The starting design was a 63-residue minibinder, with a loop at its N-terminus and helices further along, and it had no convincingly placed pose against its target, thioredoxin 2 from Mannheimia haemolytica. All structures and binding outcomes here were computed, not measured.

Target: MDYFVNVNEQNFSEVWAAAAQVPTVFHFISPREVASLEMDALLRRISDENPNQFLLATVNCDEQQALAAQFRIQQIPTLYLFAGGQPIDAIQGAVSEQELRIRLANILPKEEELKFQQALELLQDQRYIRSLAAAEISVGK

Starting binder: PSFDFGFGGISRRDRRYFRRLIRRLRRVGEEELARRLQRKLDAGEVTLADYVEAQIILRRARQ

Co-folded model of the target and the binder:
């Protein structure tokens, strides 16, 4: 799955379902609002720094007016931050890079959780079987 | 949990979920919001923004 998506009415149900499974940022932008474009660039940079850690779901409010109305967007940009399948933060208007990174840290998995998730993925992949065979359990040691 | 909040309509699951949210809002003293959401729920007019607002307020009250 791509970790960047442009949201529209056709894919919203899928994006909403994904937000229940991964940390997600819904970013409501307008090409006419420079601050939202600057925030979009910042979010994409943070996503590159934290690969596969959150879904960036961008909504162009000029093109997706029904979605913007559903969320009652009154300022652009607006961010809704989701973690654990629930919204945990809302940011209305542009914020500094420092504040954005602090707020985003609340939806990102902590380092210990990342290591646990990575171990679970290895156990679920066929590499788990190969890792056990390669490590050879020492019997009688 | 794997709750679906559909656009274009409100499901029986969504109505049950909103009723629980409204009850929780009343418990933390958010009576005005709870009454507003109850009216919207009865009219079938709840939105995703209503869900988001309620959850954020409930999370803040949890500390």
């Amino acid at each position: 799955m791509d970790y960047f998506v442009n949201v529209n009415e056709q894919n919203f149900s899928e994006v909403w379902a994904a937000a229940a499974q991964v940390p997600t940022v819904f970013h409501f932008i307008s090409p006419r609002e420079v601050a939202s474009l600057e925030m979009d660039a910042l979010l994409r940079r943070i996503s590159d720094e934290n690969p596969n850690q959150f879904l960036l779901a961008t909504v162009n409010c000029d093109e997706q007016q029904a979605l913007a109305a559903q969320f009652r967007i009154q300022q652009i940009p607006t961010l809704y931050l989701f973690a654990g399948g629930q919204p945990i933060d809302a940011i209305q208007g542009a914020v500094s890079e420092q504040e954005l990174r602090i707020r985003l840290a609340n939806i990102l998995p902590k380092e210990e959780e990342l290591k646990f998730q990575q171990a679970l993925e290895l156990l679920q992949d066929q590499r788990y079987i190969r890792s056990l065979a390669a490590a050879e359990i020492s019997v009688g040691k | 949990p794997s709750f679906d909040f559909g656009f274009g309509g409100i499901s029986r699951r969504d109505r049950r979920y909103f009723r629980r949210l409204i009850r929780r809002l009343r418990r933390v003293g958010e009576e005005e919001l709870a009454r507003r959401l109850q009216r919207k729920l009865d009219a079938g007019e709840v939105t995703l923004a209503d869900y988001v607002e309620a959850q954020i307020i409930l999370r803040r009250a949890r500390q």

Every mutation was in the binder, and each mutant was compared with the working design, meaning the best one up to that point.

The first mutant changed Leu48 to His in helix 3, where no contacts could yet be assigned. The prediction marked this as probably a neutral change. The pose remained uncertain, and the starting design stayed in place.

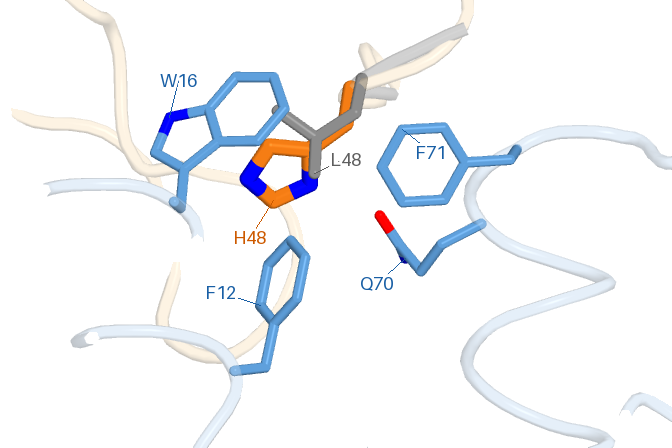
Leu48 to His near the target's Phe12, Trp16, Gln70 and Phe71, with the old side chain gray, the new one orange and target residues blue. Only one of the repeated predictions is pictured each time, with dashes for its possible hydrogen bonds; the text goes by what most predictions agree on, which may be fewer bonds.

Next came Val52 to Tyr with Arg59 to His, both in helix 3 and without known partners. Predicted affinity stood below that of the working design. With no reliable pose, neither mutation could be singled out.

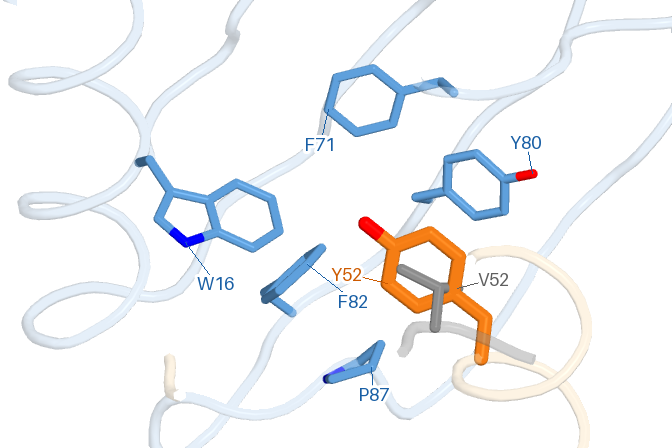
Val52 to Tyr, with the target's Trp16, Phe71, Tyr80, Phe82 and Pro87.

Phe3 to His, in the N-terminal loop, was paired with Arg59 to Pro, again with no contacts to go on. The bottom line was poorer predicted binding. The pose was still unresolved, though proline may have disrupted helix 3.

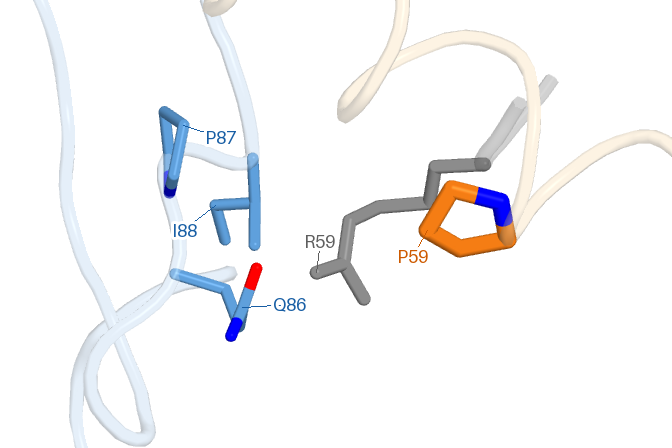
Arg59 to Pro, with the target's Gln86, Pro87 and Ile88.

Leu48 to Asp and Ala49 to Asp put acids at the start of helix 3, which still had no defined partners. The pair was expected to weaken binding. No dependable pose emerged to explain why.

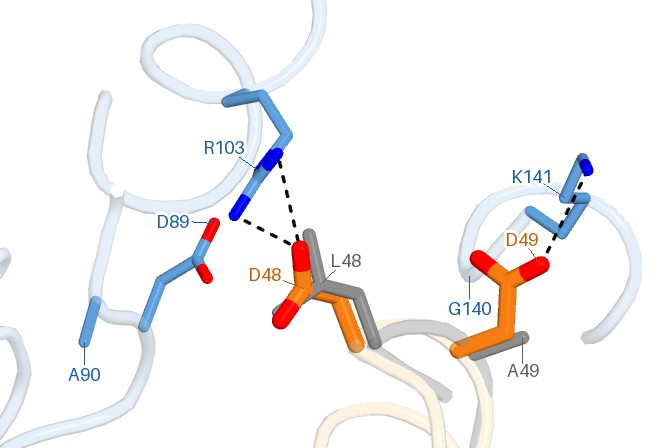
Leu48 to Asp and Ala49 to Asp, with the old binder overlaid on the new pose near the target's Asp89, Ala90 and Arg103.

Asp50 to Glu and Arg59 to Leu altered two helix 3 residues with no assigned contacts. The modelled interaction was essentially unaffected. Placement remained uncertain, and neither mutation was kept.

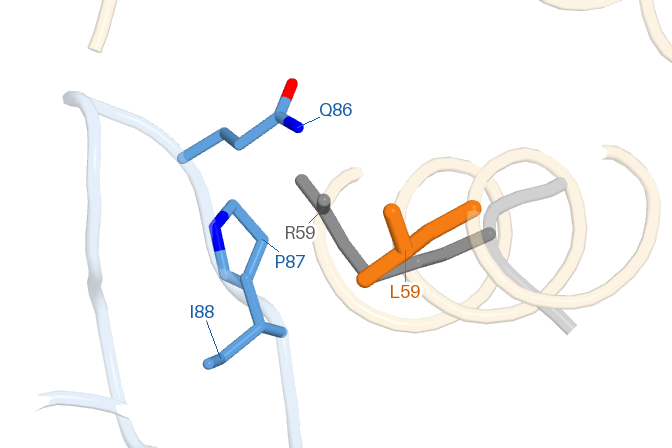
Arg59 to Leu, with the target's Gln86, Pro87 and Ile88.

Val52 to Asp put a charge in place of a small hydrophobic residue, its partners still unknown. For this mutant, predicted binding deteriorated. It had no trustworthy pose either, although aspartate is generally unfavorable in the middle of a helix.

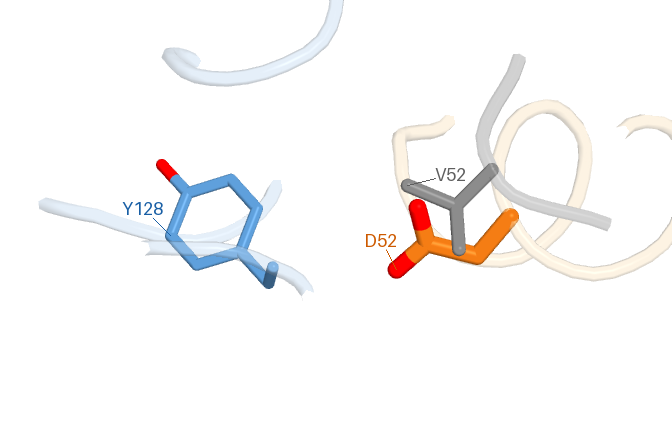
Val52 to Asp, with the old binder overlaid on the new pose near the target's Tyr128.

Thr47 to Val changed the loop residue just before helix 3, which had no established contacts. The model rated it as probably a better binder, and it became the working design. A credible pose now appeared, with Val47 against the target's Gln70 and helix 3 running from there to the strand carrying Pro87. Replacing a hydroxyl with a methyl may have suited the nonpolar part of Gln70's side chain.

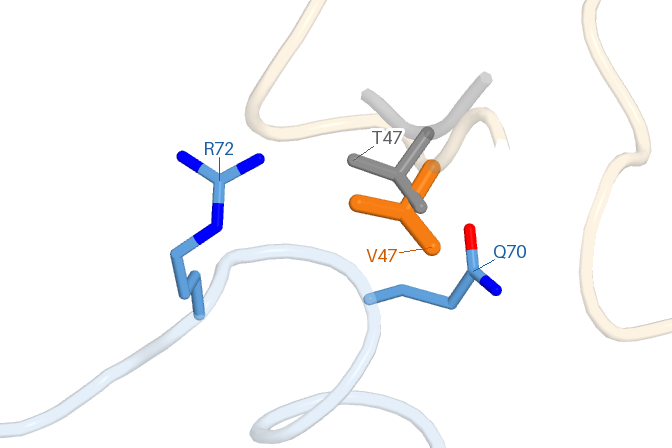
Thr47 to Val, with the target's Gln70 and Arg72.

Phe7 to Ile was tried with Ala49 to Pro. Phe7 had rested on the target's Glu9 and Phe12, while Ala49 had touched Phe71 and Arg72 and formed a backbone hydrogen bond with Gln70. Predicted affinity fell far below the working design's. The pose became unreliable. Proline lacks a backbone NH and plausibly broke that bond, but losing the aromatic ring at position 7 could also have mattered.

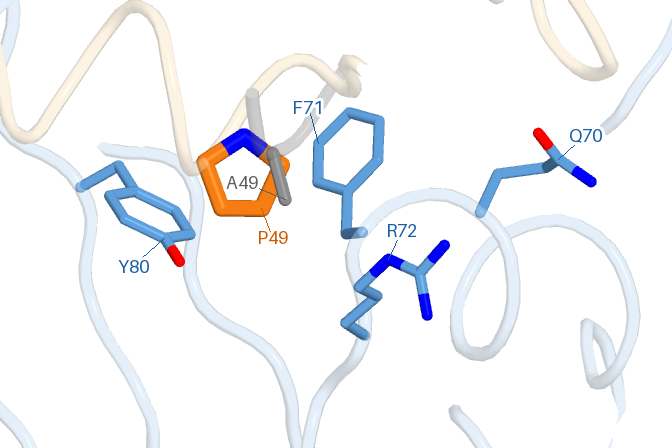
Ala49 to Pro, with the target's Gln70, Phe71, Arg72 and Tyr80.

Phe5 to His changed a loop residue that only grazed the target's Gln70. In the model, binding came out about the same. His5 made no persistent contact, suggesting that this position contributed little, and Phe5 stayed.

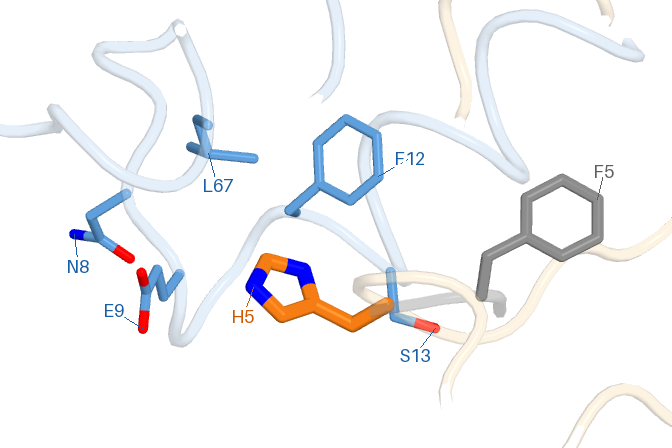
Phe5 to His, with the old binder overlaid on the new pose near the target's Glu9, Phe12, Ser13 and Leu67.

Ala49 to Val came with Glu53 to Leu. Ala49 had sat against the target's Gln70 to Arg72 stretch, and Glu53 had formed a salt bridge with Arg72. The pair was expected to weaken binding greatly. No clear pose survived. Crowding at position 49 and the loss of the charge pair were both plausible causes.

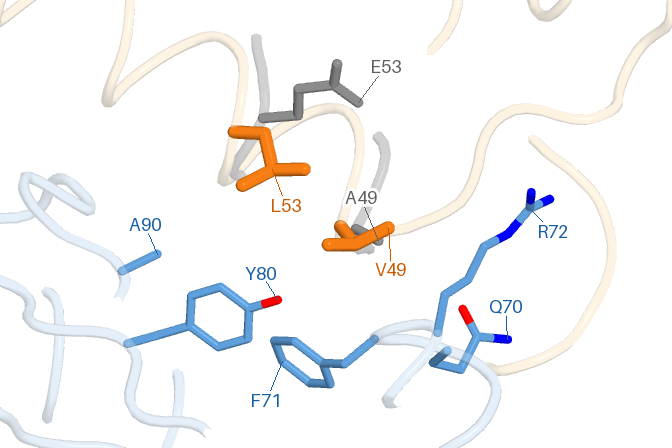
Ala49 to Val and Glu53 to Leu, with the target's Gln70, Phe71, Arg72, Tyr80 and Ala90.

Gln55 to Thr and Ile56 to Val shortened two helix 3 residues. Gln55 had touched the target's Pro87, and Ile56 had covered Pro87, Ile88, Asp89 and Ala90. The computed interaction suffered. Thr55 touched Gln86 and Pro87, but Val56 no longer reached Ala90. The binder's Val47 picked up Arg72, while Leu48 lost a backbone hydrogen bond to Gln70. The shorter side chains may have let the helix shift.

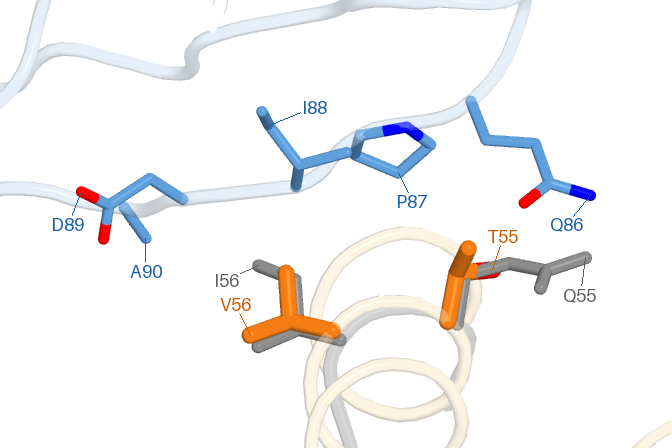
Gln55 to Thr and Ile56 to Val, with the target's Gln86 through Ala90.

Asp50 to Gly removed a helix 3 side chain that had formed a salt bridge with the target's Arg72. Binding of this mutant was predicted to deteriorate. Gly50 had no lasting contact, and although the binder's Val46 now touched Gln70, Val47's packing and Leu48's backbone hydrogen bonding there disappeared. The missing charge and glycine's flexibility probably loosened this end of the helix.

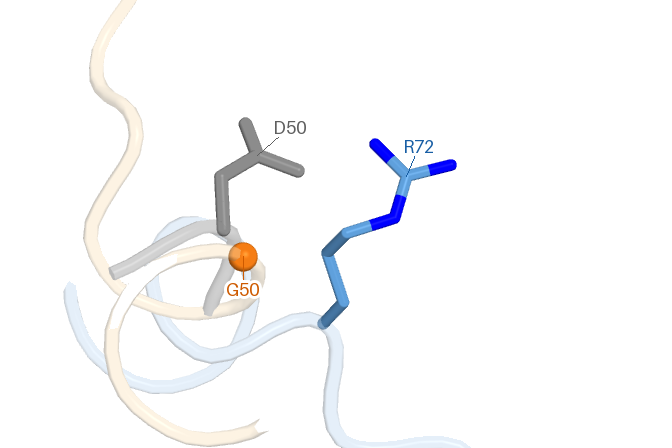
Asp50 to Gly, with the target's Arg72.

Phe5 to Val was combined with Ala49 to Leu. Phe5 had just brushed the target's Gln70, whereas Ala49 had lain close against Gln70, Phe71 and Arg72. This was probably a far worse binder, according to the model. Its pose was undefined. Since position 5 had tolerated histidine, bulk at position 49 was the likelier cause, though it was not isolated here.

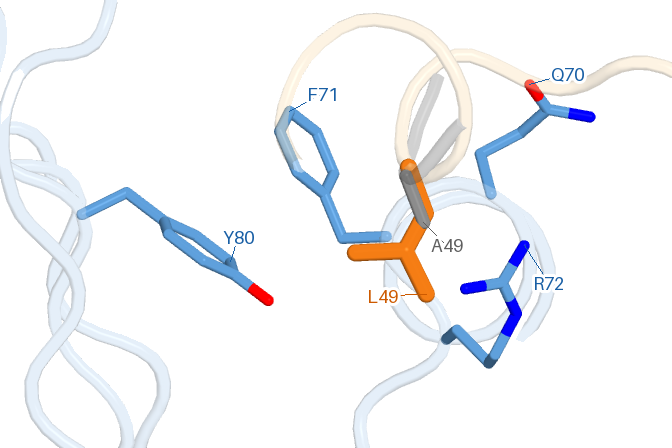
Ala49 to Leu, with the mutant overlaid on the earlier design's pose beside the target's Gln70, Phe71, Arg72 and Tyr80.

Phe3 to Tyr and Tyr51 to Phe added one aromatic hydroxyl and removed another. Phe3 had lightly touched the target's Trp16, and Tyr51, in helix 3, had leaned on Trp16 and Pro87. Modelled affinity ended up below the working design's. The pose became uncertain, which the earlier contacts did not explain.

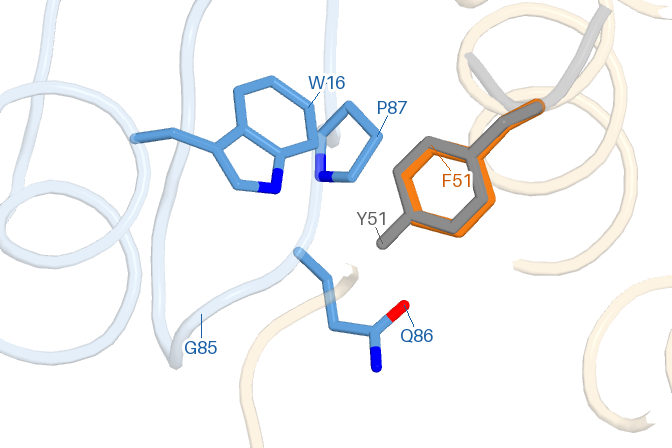
Tyr51 to Phe, with the target's Trp16, Gly85, Gln86 and Pro87.

Leu48 to His returned, this time with Ile56 to Trp. Leu48 had nestled among the target's Phe12, Trp16, Gln70 and Phe71, with backbone hydrogen bonding to Gln70, and Ile56 had spanned Pro87 to Ala90. The upshot was much poorer predicted binding, with no dependable pose. A polar ring in the aromatic patch or an oversized one on the strand could have been responsible. Histidine's earlier neutral result had come before there was a defined interface to disturb.

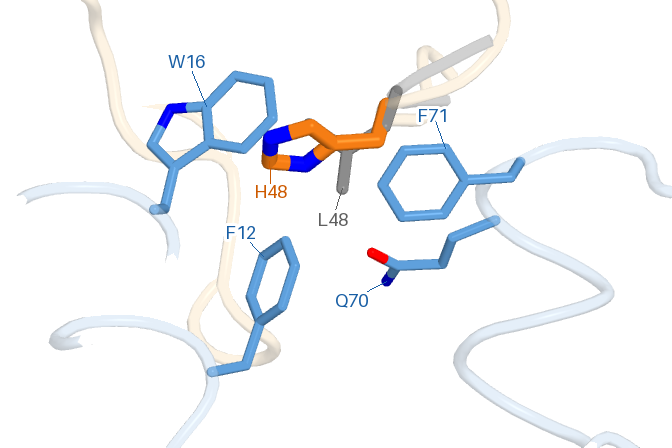
Leu48 to His, with the target's Phe12, Trp16, Gln70 and Phe71.

Gly6 to Met was paired with Arg59 to His. Gly6, in the loop, had scarcely reached the target's Gln70, and Arg59 had rested on Ile88. The pair was expected to improve binding greatly, and both mutations entered the working design. Met6 lay against the target's Phe12, Leu67 and Gln70, while His59 kept the Ile88 contact. Methionine plausibly covered hydrophobic surface that glycine had left bare, although neither mutation was tested alone.

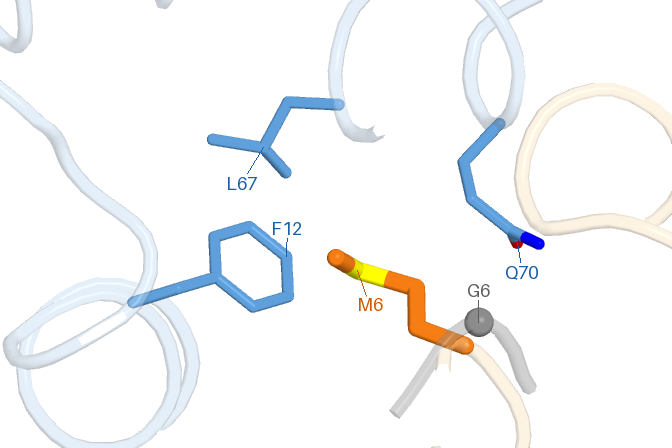
Gly6 to Met, with the target's Phe12, Leu67 and Gln70.

Ser2 to Met was tried with Leu48 to Ile. Ser2, in the loop, had made no regular contact, while Leu48 had occupied the target's aromatic patch beside Gln70. The predicted interaction benefited, and both were carried forward. Met2 reached the target's Ser13 and Trp16, and Ile48 retained leucine's contacts. The binder's Met6 gained Trp16 and Phe7 gained Ser13, while Phe3 left Trp16 and Val52 left Phe71. Better seating of the loop was a possible reason, but Ile48 may have contributed too.

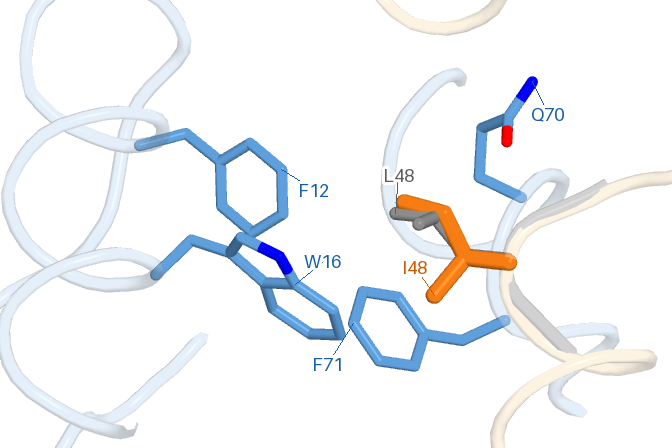
Leu48 to Ile, with the target's Phe12, Trp16, Gln70 and Phe71.

Asp4 to Ala came with Ile48 to His. Asp4, in the loop, had no consistent partner, and Ile48 had sat among the target's Phe12, Trp16, Gln70 and Phe71. For this mutant, computed binding deteriorated. His48 kept those contacts and added a hydrogen bond to Gln70, Ala4 skimmed Trp16, and Val52 regained Phe71. However, the binder's Pro1 lost its backbone hydrogen bond to Trp16, Met2 left Ser13, and Met6 left Trp16. The added bond apparently did not make up for a loosened loop or a more polar residue in the patch.

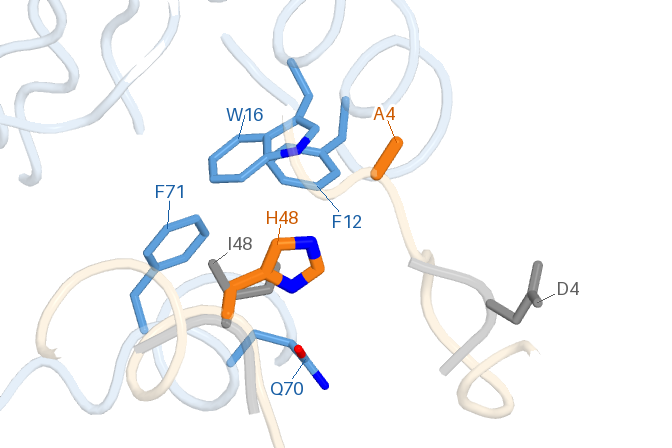
Asp4 to Ala and Ile48 to His, with the target's Phe12, Trp16, Gln70 and Phe71.

Ala49 to Ile changed only the residue that had touched the target's Phe71 and Arg72 and bonded to Gln70's backbone. The prediction pointed to a worse binder. Ile49 touched those residues and also Tyr80, while the binder's Met6 contacted Gln70 and Gln55 hydrogen bonded to Gln86. But positions 48 and 49 lost their backbone-to-backbone bonding with Gln70, Met2 left Ser13, and Met6 left Trp16. The larger side chain probably wedged the backbones apart, consistent with the poorer predictions for every mutant that replaced Ala49.

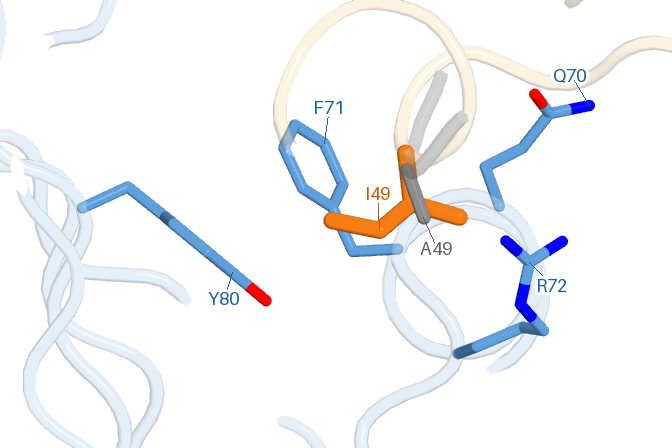
Ala49 to Ile, with the target's Gln70, Phe71, Arg72 and Tyr80.

The best design overall carried Ser2 to Met, Gly6 to Met, Thr47 to Val, Leu48 to Ile and Arg59 to His. It had a confidently modelled interface and was predicted to bind far better than the start.

Final binder: PMFDFMFGGISRRDRRYFRRLIRRLRRVGEEELARRLQRKLDAGEVVIADYVEAQIILHRARQ

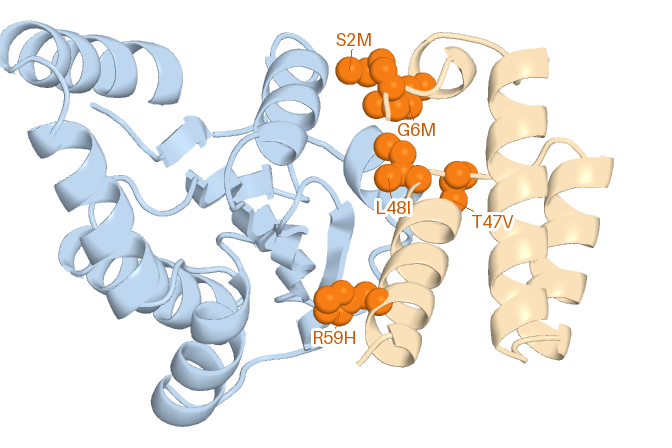
The whole final complex, with the target pale blue, the binder pale orange and side chains that differ from the start as orange spheres.

The predictions favored a binder whose helix 3 began tight against the backbone of the target's Gln70, with Val at position 47, Ile or Leu at 48 for the Phe12, Trp16 and Phe71 patch, and a small Ala at 49. The binder's Asp50 and Glu53 supplied negative charge for the target's Arg72. Further along, Tyr51, Val52 and Ile56 covered the surface formed by the target's Trp16, Tyr80 and Pro87 to Ala90, with His59 on Ile88 and Arg60 paired with Asp89. In the binder's loop, the favored designs had methionines at positions 2 and 6, covering the target's Phe12, Ser13 and Trp16.

The predictions argued against bulk or proline at binder position 49, glycine at 50 and aspartate at 52. Less firmly, because those mutations came in pairs, they also argued against polar residues at 48, losing the acid at 53 and resizing Ile56. Extra contacts did not pay off when they came at the expense of the backbone bonding to the target's Gln70 or the loop's hold on Trp16.